Designing a nanobody against a putative bacterial endonuclease

Target, a putative endonuclease from bacteria: MSNHSYWVYIVASGPSGWLYVGMTNDLIRRIGEHKHGQVDGYSRERGTDQLVWYEHHRYVDQAILREKRIKRWLRPWKFALIEEMNPQWADLYGGLMHFGDDKRTVATLHPK

Starting nanobody, numbered sequentially along the chain: QLQLVESGGGLVQAGGSLRLSCTASGSVEAMGWFRQGPGKEREFVAVIMWGTYFPYYVDSVKGRFTISRDNAKNTLYLQMNSLKSEDTAVYYCAAESAGVPDQTYWGKGTRVTVSS

Predicted complex (target, then binder):
């Protein structure tokens, strides 16, 4: 019965650019909102609309704690986290769209 | 109340080597090194992700510095080779706690002086 999925994610304005850390239960929709400047003023003003990192969580409490921790991390810590997974700072959104909205596929792309 | 204790600083000639150590009293998600040179802002040097062992460096130290860890001793190391006068600084250990409260913790620092 526990089919809920949560994602902690980082969007960037470009390689080594401005960062925005967030959490969502619908990663594809939320990144689309970032790309249209529909999340908040900070993200819109800084152009943080490229998905550079994400992490799946089964439980919302774990996702909330993870998001809060990463938000507070020093900027170089966030860069290290991103580059471990995504050394080229590629926009990962296209990969999600190519595999469709299969939640199993999204979870497999960044299993945790 | 994560505690970080640095050691290993000292005086060394340019071109020489030095190894810094930092022991953490509790669980961490990441540990790293920052430094502050005379009259400068504190700057990032290197970090290691605790779960994956992934290292990340500032460009100016790549190829010269190596960050590593010893899980059994809960200790972070920074091997500094080919030292230059611009590496002179107080080196601070920093950690992101794996527990609560979720804070960045800082050591008191260890001084490295590179003489020409």
């Amino acid at each position: 019965m526990s089919n809920h999925s949560y994602w902690v994610y980082i969007v960037a304005s470009g390689p080594s650019g401005w960062l925005y850390v967030g959490m969502t239960n619908d990663l594809i929709r939320r990144i689309g909102e970032h790309k249209h400047g529909q999340v908040d003023g900070y993200s819109r003003e800084r152009g943080t609309d490229q998905l550079v990192w994400y992490e799946h969580h089964r439980y919302v409490d774990q996702a909330i704690l993870r998001e809060k921790r990463i938000k507070r991390w020093l900027r170089p810590w966030k860069f290290a986290l991103i580059e471990e997974m995504n050394p080229q700072w590629a926009d990962l959104y296209g990969g999600l769209m190519h595999f469709g909205d299969d939640k199993r596929t999204v979870a497999t792309l960044h299993p945790k | 109340q994560l505690q970080l204790v640095e050691s290993g600083g000292g005086l060394v000639q340019a071109g020489g080597s030095l190894r810094l150590s930092c022991t953490a009293s509790g669980s961490v998600e990441a540990m790293g090194w920052f430094r502050q040179g005379p009259g400068k802002e504190r700057e990032f040097v290197a970090v290691i992700m605790w779960g994956t062992y992934f290292p990340y460096y500032v460009d100016s130290v790549k190829g010269r510095f190596t960050i590593s860890r010893d899980n059994a001793k809960n200790t972070l190391y920074l091997q500094m080779n080919s030292l230059k006068s611009e590496d002179t600084a107080v080196y601070y250990c920093a950690a992101e706690s794996a527990g609560v409260p979720d804070q960045t913790y800082w050591g008191k620092g260890t001084r490295v002086t590179v003489s020409s």

All structures and outcomes here are computed predictions about the binding interface, not measurements.

1. What happens if the nanobody takes Glu29 to Arg, Phe54 to Leu and Tyr56 to Phe together? Predicted affinity falls sharply, and the starting design stays. Originally, Glu29 forms salt bridges with the target's Arg66 and Arg69, while the two aromatic rings cover its Phe79, Ala80, Glu83 and Glu84. The candidate cannot be placed reliably on the target. An arginine facing two arginines suggests charge repulsion, but the other mutations may share the blame.

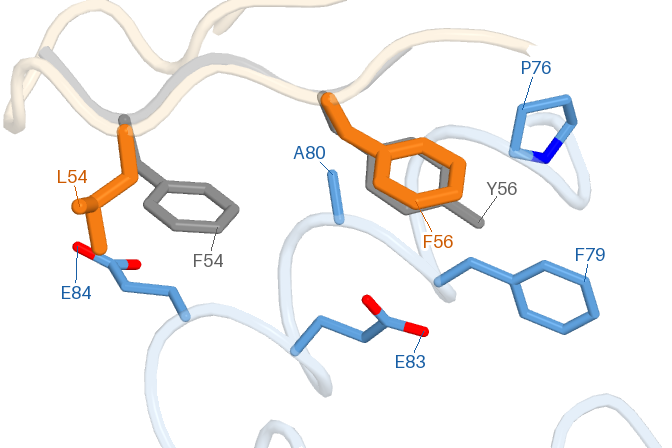
Tyr56 to Phe and Phe54 to Leu, overlaid on the earlier pose, with old side chains in gray, new ones in orange and target residues Pro76, Phe79, Ala80, Glu83 and Glu84 in blue. The close-ups each come from a single predicted structure, whose polar contacts are dashed; the text goes by what most predictions agree on, which may be fewer bonds.

2. Does changing the binder's Pro101 to Val make a difference? Predicted affinity holds about level, so proline stays. Neither residue makes a lasting contact with the target, and the backbone restraint that proline imposes seems dispensable here.

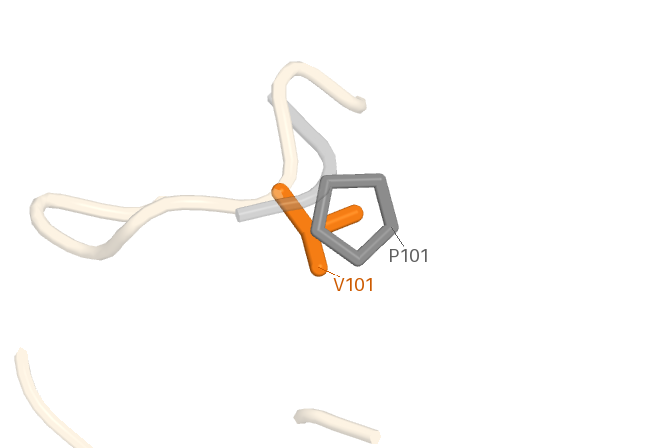
Pro101 to Val, with no target residue near enough to show.

3. What about Met49 to Leu in the binder? This mutation is expected to help, and the candidate becomes the best design so far. Methionine rests against the target's Trp77 and Ala80, whereas leucine meets Ala80 and Leu81 on the same helix. Leucine is also hydrophobic, but branched and less flexible, so it may fit this nonpolar patch while giving up less freedom of motion.

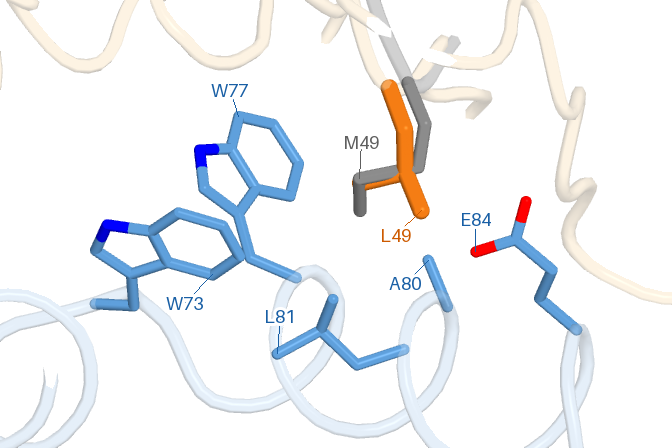
Met49 to Leu beside target residues Trp73, Trp77, Ala80, Leu81 and Glu84.

4. How does the binder fare with Glu29 to Leu, Leu49 to Ile and Tyr56 to Phe? The combination is predicted to be severely damaging and is dropped. No dependable bound structure emerges, leaving only the old contacts to reason from. Leucine cannot replace the salt bridge from Glu29 to the target's Arg69, and isoleucine, branching closer to the backbone, may sit poorly against its Ala80 and Leu81. Neither effect can be separated from the loss of the tyrosine hydroxyl.

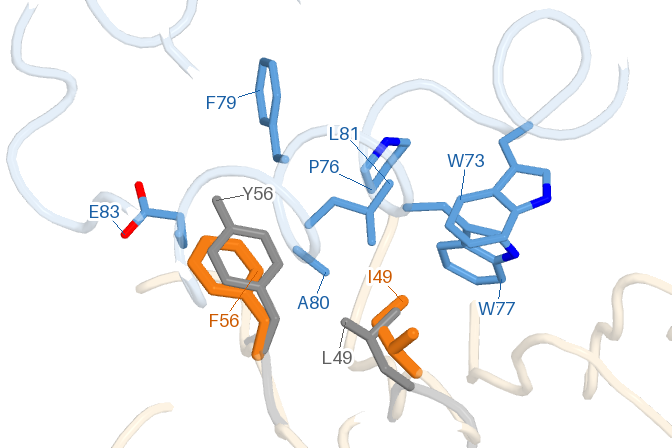
Tyr56 to Phe and Leu49 to Ile, overlaid on the earlier pose near target residues Trp77, Phe79, Ala80, Leu81 and Glu83.

5. What does an added negative charge do, through the binder's Val100 to Glu? It is computed to be neutral and is not kept. Although the target offers several arginines, neither valine nor glutamate engages it steadily from here. A complementary charge presumably needs a partner within reach.

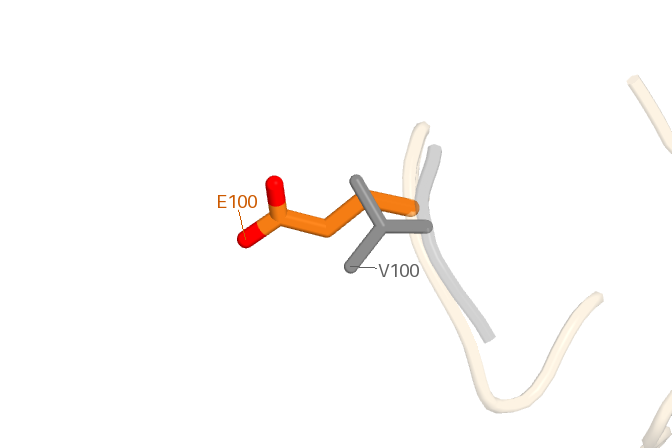
Val100 to Glu, with no target residue close enough to appear.

6. And if the binder's Tyr56 goes to Lys? The mutation is predicted to be tolerated, with no clear gain, so tyrosine remains. Lysine lies against the same target residues, Phe79, Ala80 and Glu83, and adds a salt bridge to Glu83. Its long hydrocarbon stem can apparently stand in for the ring, while the new charge pair may only repay the cost of shedding water.

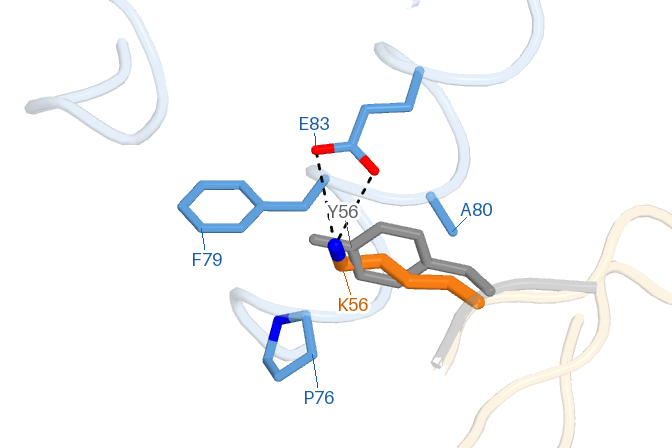
Tyr56 to Lys beside target residues Pro76, Phe79, Ala80 and Glu83.

7. Where do Leu49 to Lys, Phe54 to Leu and Ala98 to Val take the binder? They are expected to hurt badly, and none is retained. Beforehand, Leu49 touches the target's Ala80 and Leu81, Phe54 lies over its Ala80, Glu83 and Glu84, and Ala98 has a backbone hydrogen bond with its Arg69. Afterward, the binding arrangement is too uncertain to read. A charge on the nonpolar patch is a plausible cause, as is the missing ring.

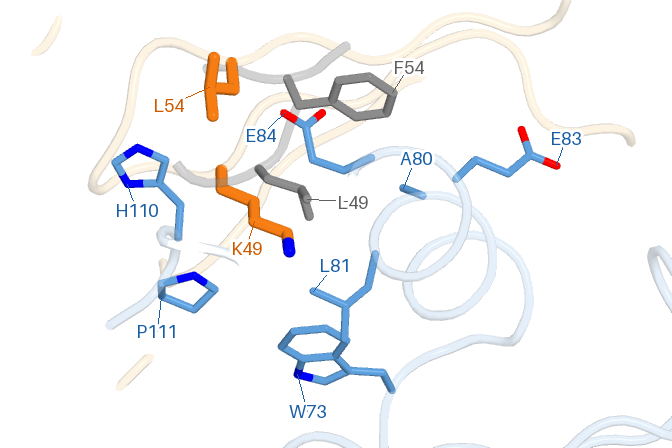
Leu49 to Lys and Phe54 to Leu, with target residues including Ala80, Leu81, Glu83 and Glu84.

8. What follows when three binder side chains shrink, with Glu29 to Asp, Trp50 to Val and Asp102 to Gly? Predicted affinity hardly moves, and the best design so far stands. Asp29 preserves both the salt bridge to the target's Arg69 and the contact with its Trp73. Position 50 has no steady partner in either form. Gly102 gives up the packing and salt bridge with Arg69 but gains a backbone hydrogen bond with the target's Arg72, which may offset the loss.

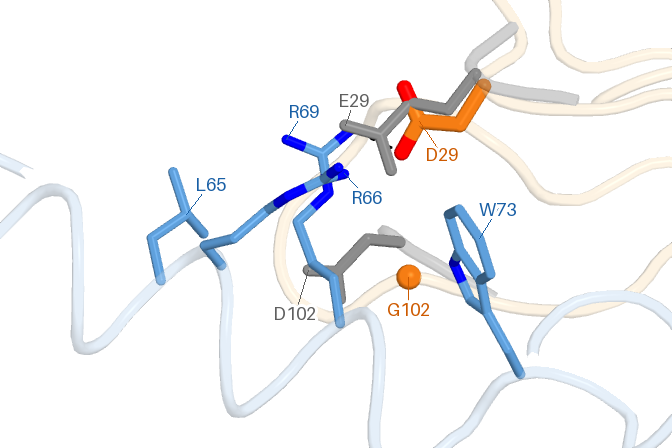
Asp102 to Gly and Glu29 to Asp near target residues Leu65, Arg66, Arg69 and Trp73.

9. How does a more hydrophobic binder do, with Ala94 to Val, Glu96 to Leu and Ala98 to Trp? This candidate is computed to be unfavorable and is set aside. Val94 still touches the target's Trp77, and Leu96 its Trp73 and Trp77, but the hydrogen bond from Glu96 to Trp77 is gone. Trp98 only grazes the target's Arg69, where alanine had a backbone hydrogen bond. Elsewhere, the binder's Phe44 leaves Trp77, and its Thr104 and Trp106 leave the target's Leu74, suggesting that the added bulk disturbs the surrounding fit.

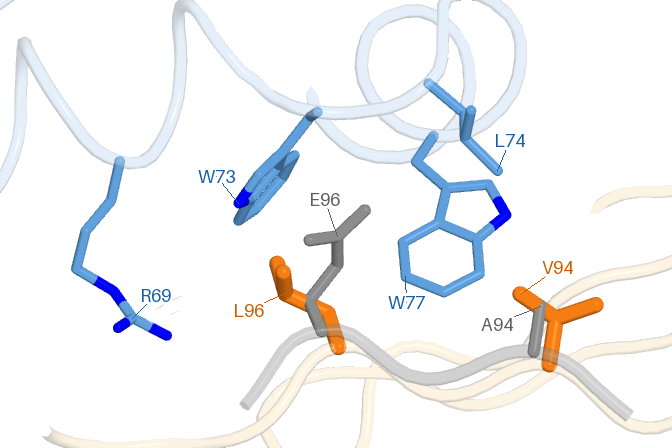
Glu96 to Leu and Ala94 to Val beside target residues Arg69, Trp73, Leu74 and Trp77.

10. What would you expect from Glu29 to Asp, Phe54 to Tyr and Asp102 to Phe in the binder? They are predicted to be tolerated but bring no advantage, so they are not adopted. Asp29 again holds the target's Arg69 and Trp73, while Tyr54 keeps the target's Ala80 and Glu84 but loses Glu83. Phe102 stays against Arg69, trading the salt bridge for contact with the target's Leu65, and the binder's Ala98 loses its backbone hydrogen bond. The new nonpolar contact may balance these losses.

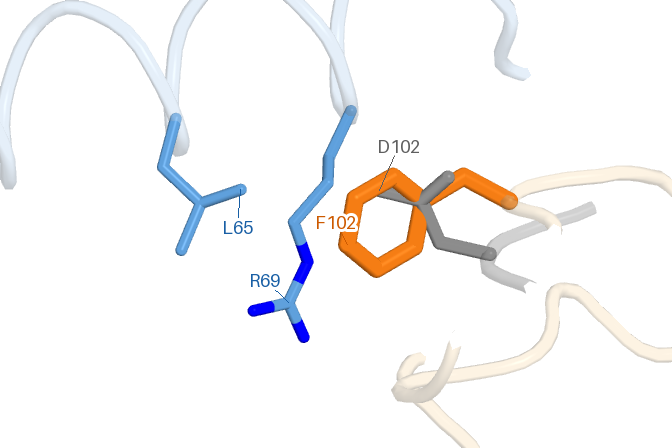
Asp102 to Phe next to target residues Leu65 and Arg69.

11. Suppose the binder takes Leu49 to Pro, Phe54 to Tyr and Tyr56 to Arg: what then? The set is computed to be highly unfavorable and is discarded. No trustworthy complex shows what becomes of these residues' contacts along the target helix from Phe79 to Glu84. Tyr54 has already appeared in a tolerated candidate, as has a positive charge at 56. Suspicion therefore leans toward proline, which removes leucine's reach and a backbone hydrogen bond donor, though it is not tested alone.

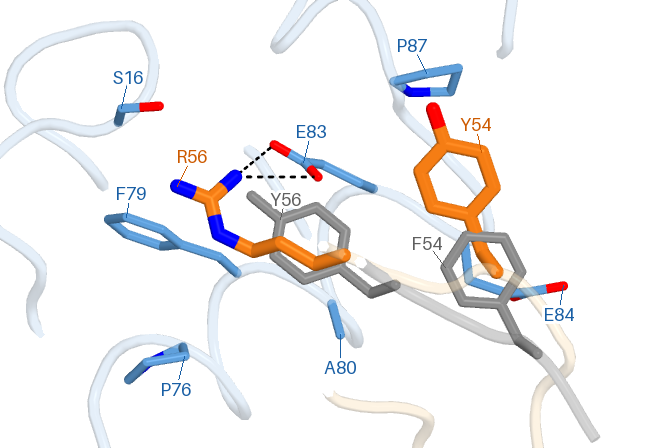
Tyr56 to Arg and Phe54 to Tyr, with target residues including Phe79, Ala80, Glu83 and Glu84.

12. What does proline do at another binder position, as Ala30 to Pro? It is expected neither to help nor to hurt, and alanine stays. Proline keeps alanine's contact with the target's Trp77 and also reaches Trp73. Meanwhile the binder's Glu29 loses touch with Trp73, so one contact seems simply to replace another.

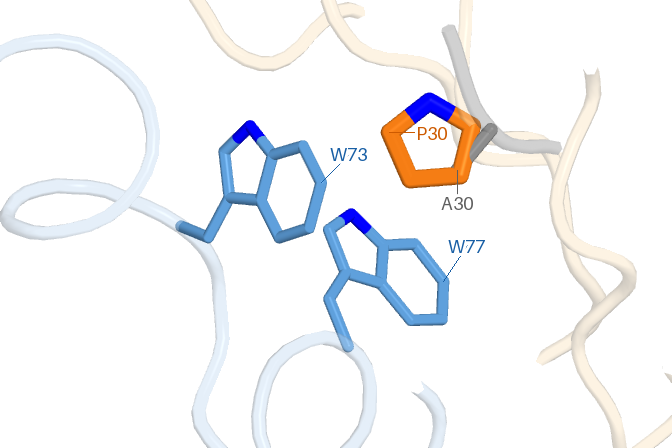
Ala30 to Pro beside target residues Trp73 and Trp77.

13. How much does one methyl group matter, in the binder's Thr52 to Ser? Predicted affinity is essentially unchanged, and threonine is retained. Both hydroxyls form a hydrogen bond with the target's Glu84. Serine loses threonine's additional packing against that residue, which therefore appears to contribute little.

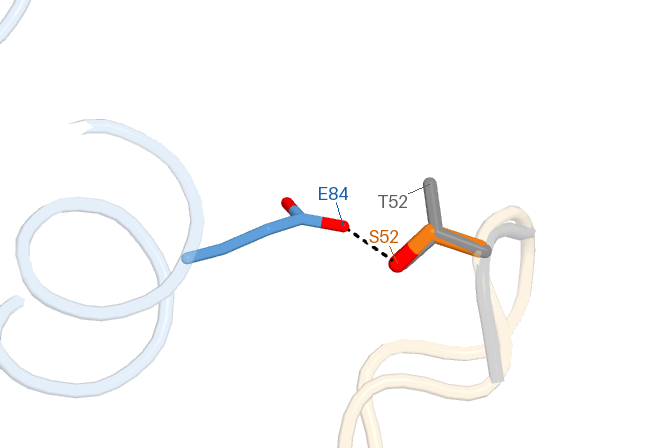
Thr52 to Ser next to target residue Glu84.

14. What comes of combining Glu29 to Asp, Ala30 to Pro and Tyr53 to Gly in the binder? Predicted affinity rises, and all three join Leu49 in the best design so far. Position 29 exchanges its salt bridge with the target's Arg69 for a backbone hydrogen bond and leaves the target's Trp73, while Pro30 spans Trp73 and Trp77. The binder's Ser97 also gains a backbone hydrogen bond with Arg69, and its Phe54 loses the target's Ala80. Position 53 makes no steady contact before or after. The loops may settle differently, but no single mutation earns the credit: Pro30 alone is neutral, Asp29 appears in two neutral candidates, and Gly53 is not isolated.

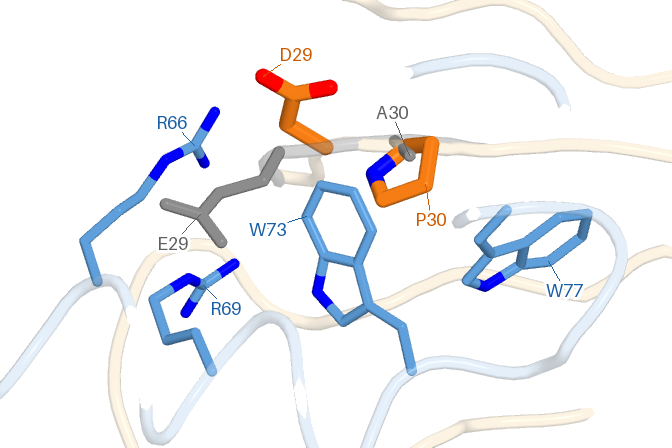
Glu29 to Asp and Ala30 to Pro near target residues Arg66, Arg69, Trp73 and Trp77.

15. How does this binder respond to Val47 to Tyr, Asp102 to Trp and Gln103 to Asp? A steep fall in predicted affinity rules the candidate out. In the best design so far, Val47 touches the target's Trp77, Asp102 pairs with its Arg69, and Gln103 has no regular partner. The candidate has no convincing placement to compare. Since an aromatic residue at 102 has been tolerated before, crowding of Trp77 by the much larger Tyr47 is a reasonable but unproven explanation.

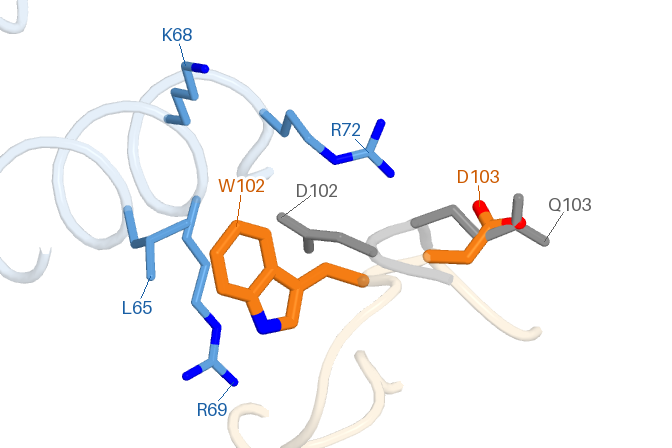
Asp102 to Trp and Gln103 to Asp, with target residues Leu65, Lys68, Arg69 and Arg72.

16. And what of Gly32 to Val, Asp102 to Tyr and Gln103 to Trp in the binder? These are predicted to be very damaging and are left behind. Several contacts actually appear: Val32 presses on the target's Trp77, which glycine only brushes, and the binder's Glu96 gains a hydrogen bond to the target's Trp73. Tyr102 loses the salt bridge but lies against the target's Leu65, Arg69 and Arg72, with a backbone hydrogen bond to the last. Position 103 stays unengaged. However, the binder's Phe34, Phe44 and Ala94 all lose Trp77, so valine may be taking up space that the tryptophan needs.

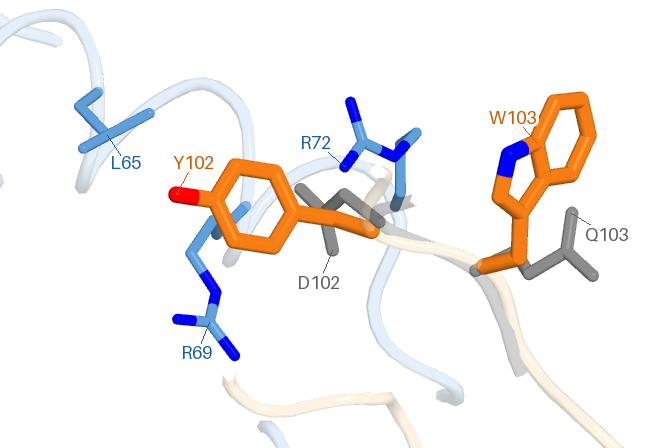
Asp102 to Tyr and Gln103 to Trp, with target residues Leu65, Arg69 and Arg72.

17. Which way do Pro30 to Leu, Ala95 to Trp and Thr104 to Ile move the binder? They are expected to hurt and are not carried forward. Leu30 keeps the target's Trp73 and Trp77, position 95 still has no stable contact, and Ile104 leaves the target's Leu74 to skim Trp77. The binder's Met31, Val47 and Phe54 gain contacts, but its Phe44 and Ala94 lose Trp77 and its Glu96 loses Trp73. The fit around the tryptophans seems to shift, at a cost the new contacts do not repay.

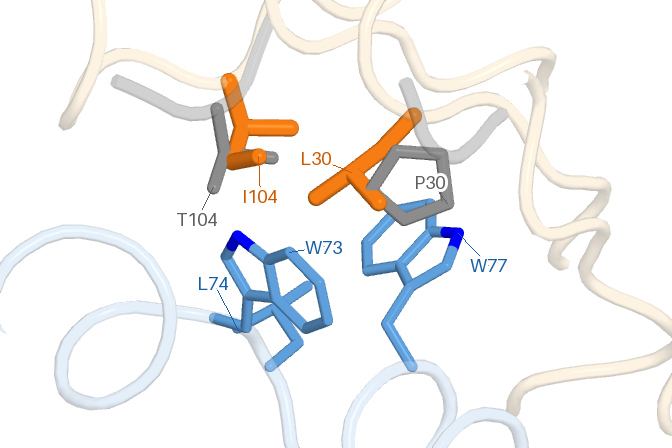
Pro30 to Leu and Thr104 to Ile near target residues Trp73, Leu74 and Trp77.

18. What if the binder's Pro30 to Leu comes with Leu49 to Trp and Ala98 to Glu instead? The result is computed to be strongly unfavorable, and the best design so far is unchanged. The candidate's position on the target is unresolved. Ala98 has only a glancing contact with the target's Arg69 to lose, whereas Leu49 nestles against its Ala80, Leu81 and Glu84. Tryptophan may be too large there, although Leu30, present in the previous candidate too, could contribute, as could Glu98.

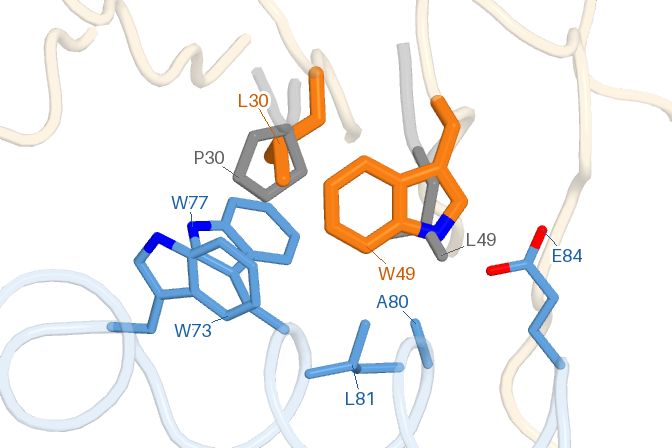
Leu49 to Trp and Pro30 to Leu, with target residues Trp73, Trp77, Ala80, Leu81 and Glu84.

The best design overall is candidate 14, carrying Glu29 to Asp, Ala30 to Pro, Met49 to Leu and Tyr53 to Gly. Its interface is modelled with confidence, and its predicted binding is far better than that of the starting nanobody.

Final sequence: QLQLVESGGGLVQAGGSLRLSCTASGSVDPMGWFRQGPGKEREFVAVILWGTGFPYYVDSVKGRFTISRDNAKNTLYLQMNSLKSEDTAVYYCAAESAGVPDQTYWGKGTRVTVSS

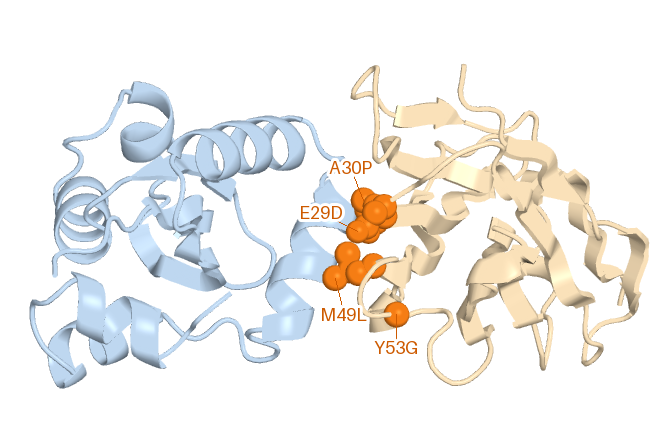
The whole final complex, with the target in pale blue, the binder in pale orange and side chains that differ from the start as orange spheres.

So what does this target want from a binder? Above all, the predictions favor a close fit around its Trp77, supplied by the binder's Pro30, Phe34, Phe44, Val47, Ala94 and Glu96. This lining is aromatic or compact and nonpolar, with Glu96 adding a hydrogen bond. Alongside it, Pro30 and Glu96 cover the target's Trp73, while the binder's Phe34, Thr104 and Trp106 cover the target's Leu74.

Against the target's Ala80 and Leu81, the predictions favor leucine at binder position 49, the only mutation that helps when tested alone. Nearby, threonine or serine at 52 can offer a hydroxyl to the target's Glu84, an aromatic ring suits 54, and tyrosine or lysine at 56 can lie along the target's Phe79, Ala80 and Glu83. The target's Arg69 is held by backbone hydrogen bonds with the binder's Asp29 and Ser97 and a salt bridge with Asp102. Every favorable or tolerated candidate keeps an acid at 29, whereas 102 accepts more variety.

The predictions argue against enlarging the binder's small residues at 32, 47, 94 and 95, removing the acid at 29, putting leucine at 54, or placing isoleucine, lysine, proline or tryptophan at 49, though each warning rests on combined mutations. They also give little reason to chase extra contacts at the expense of the central fit: every candidate that stays docked yet loses predicted affinity has separated the binder's Phe44 from the target's Trp77.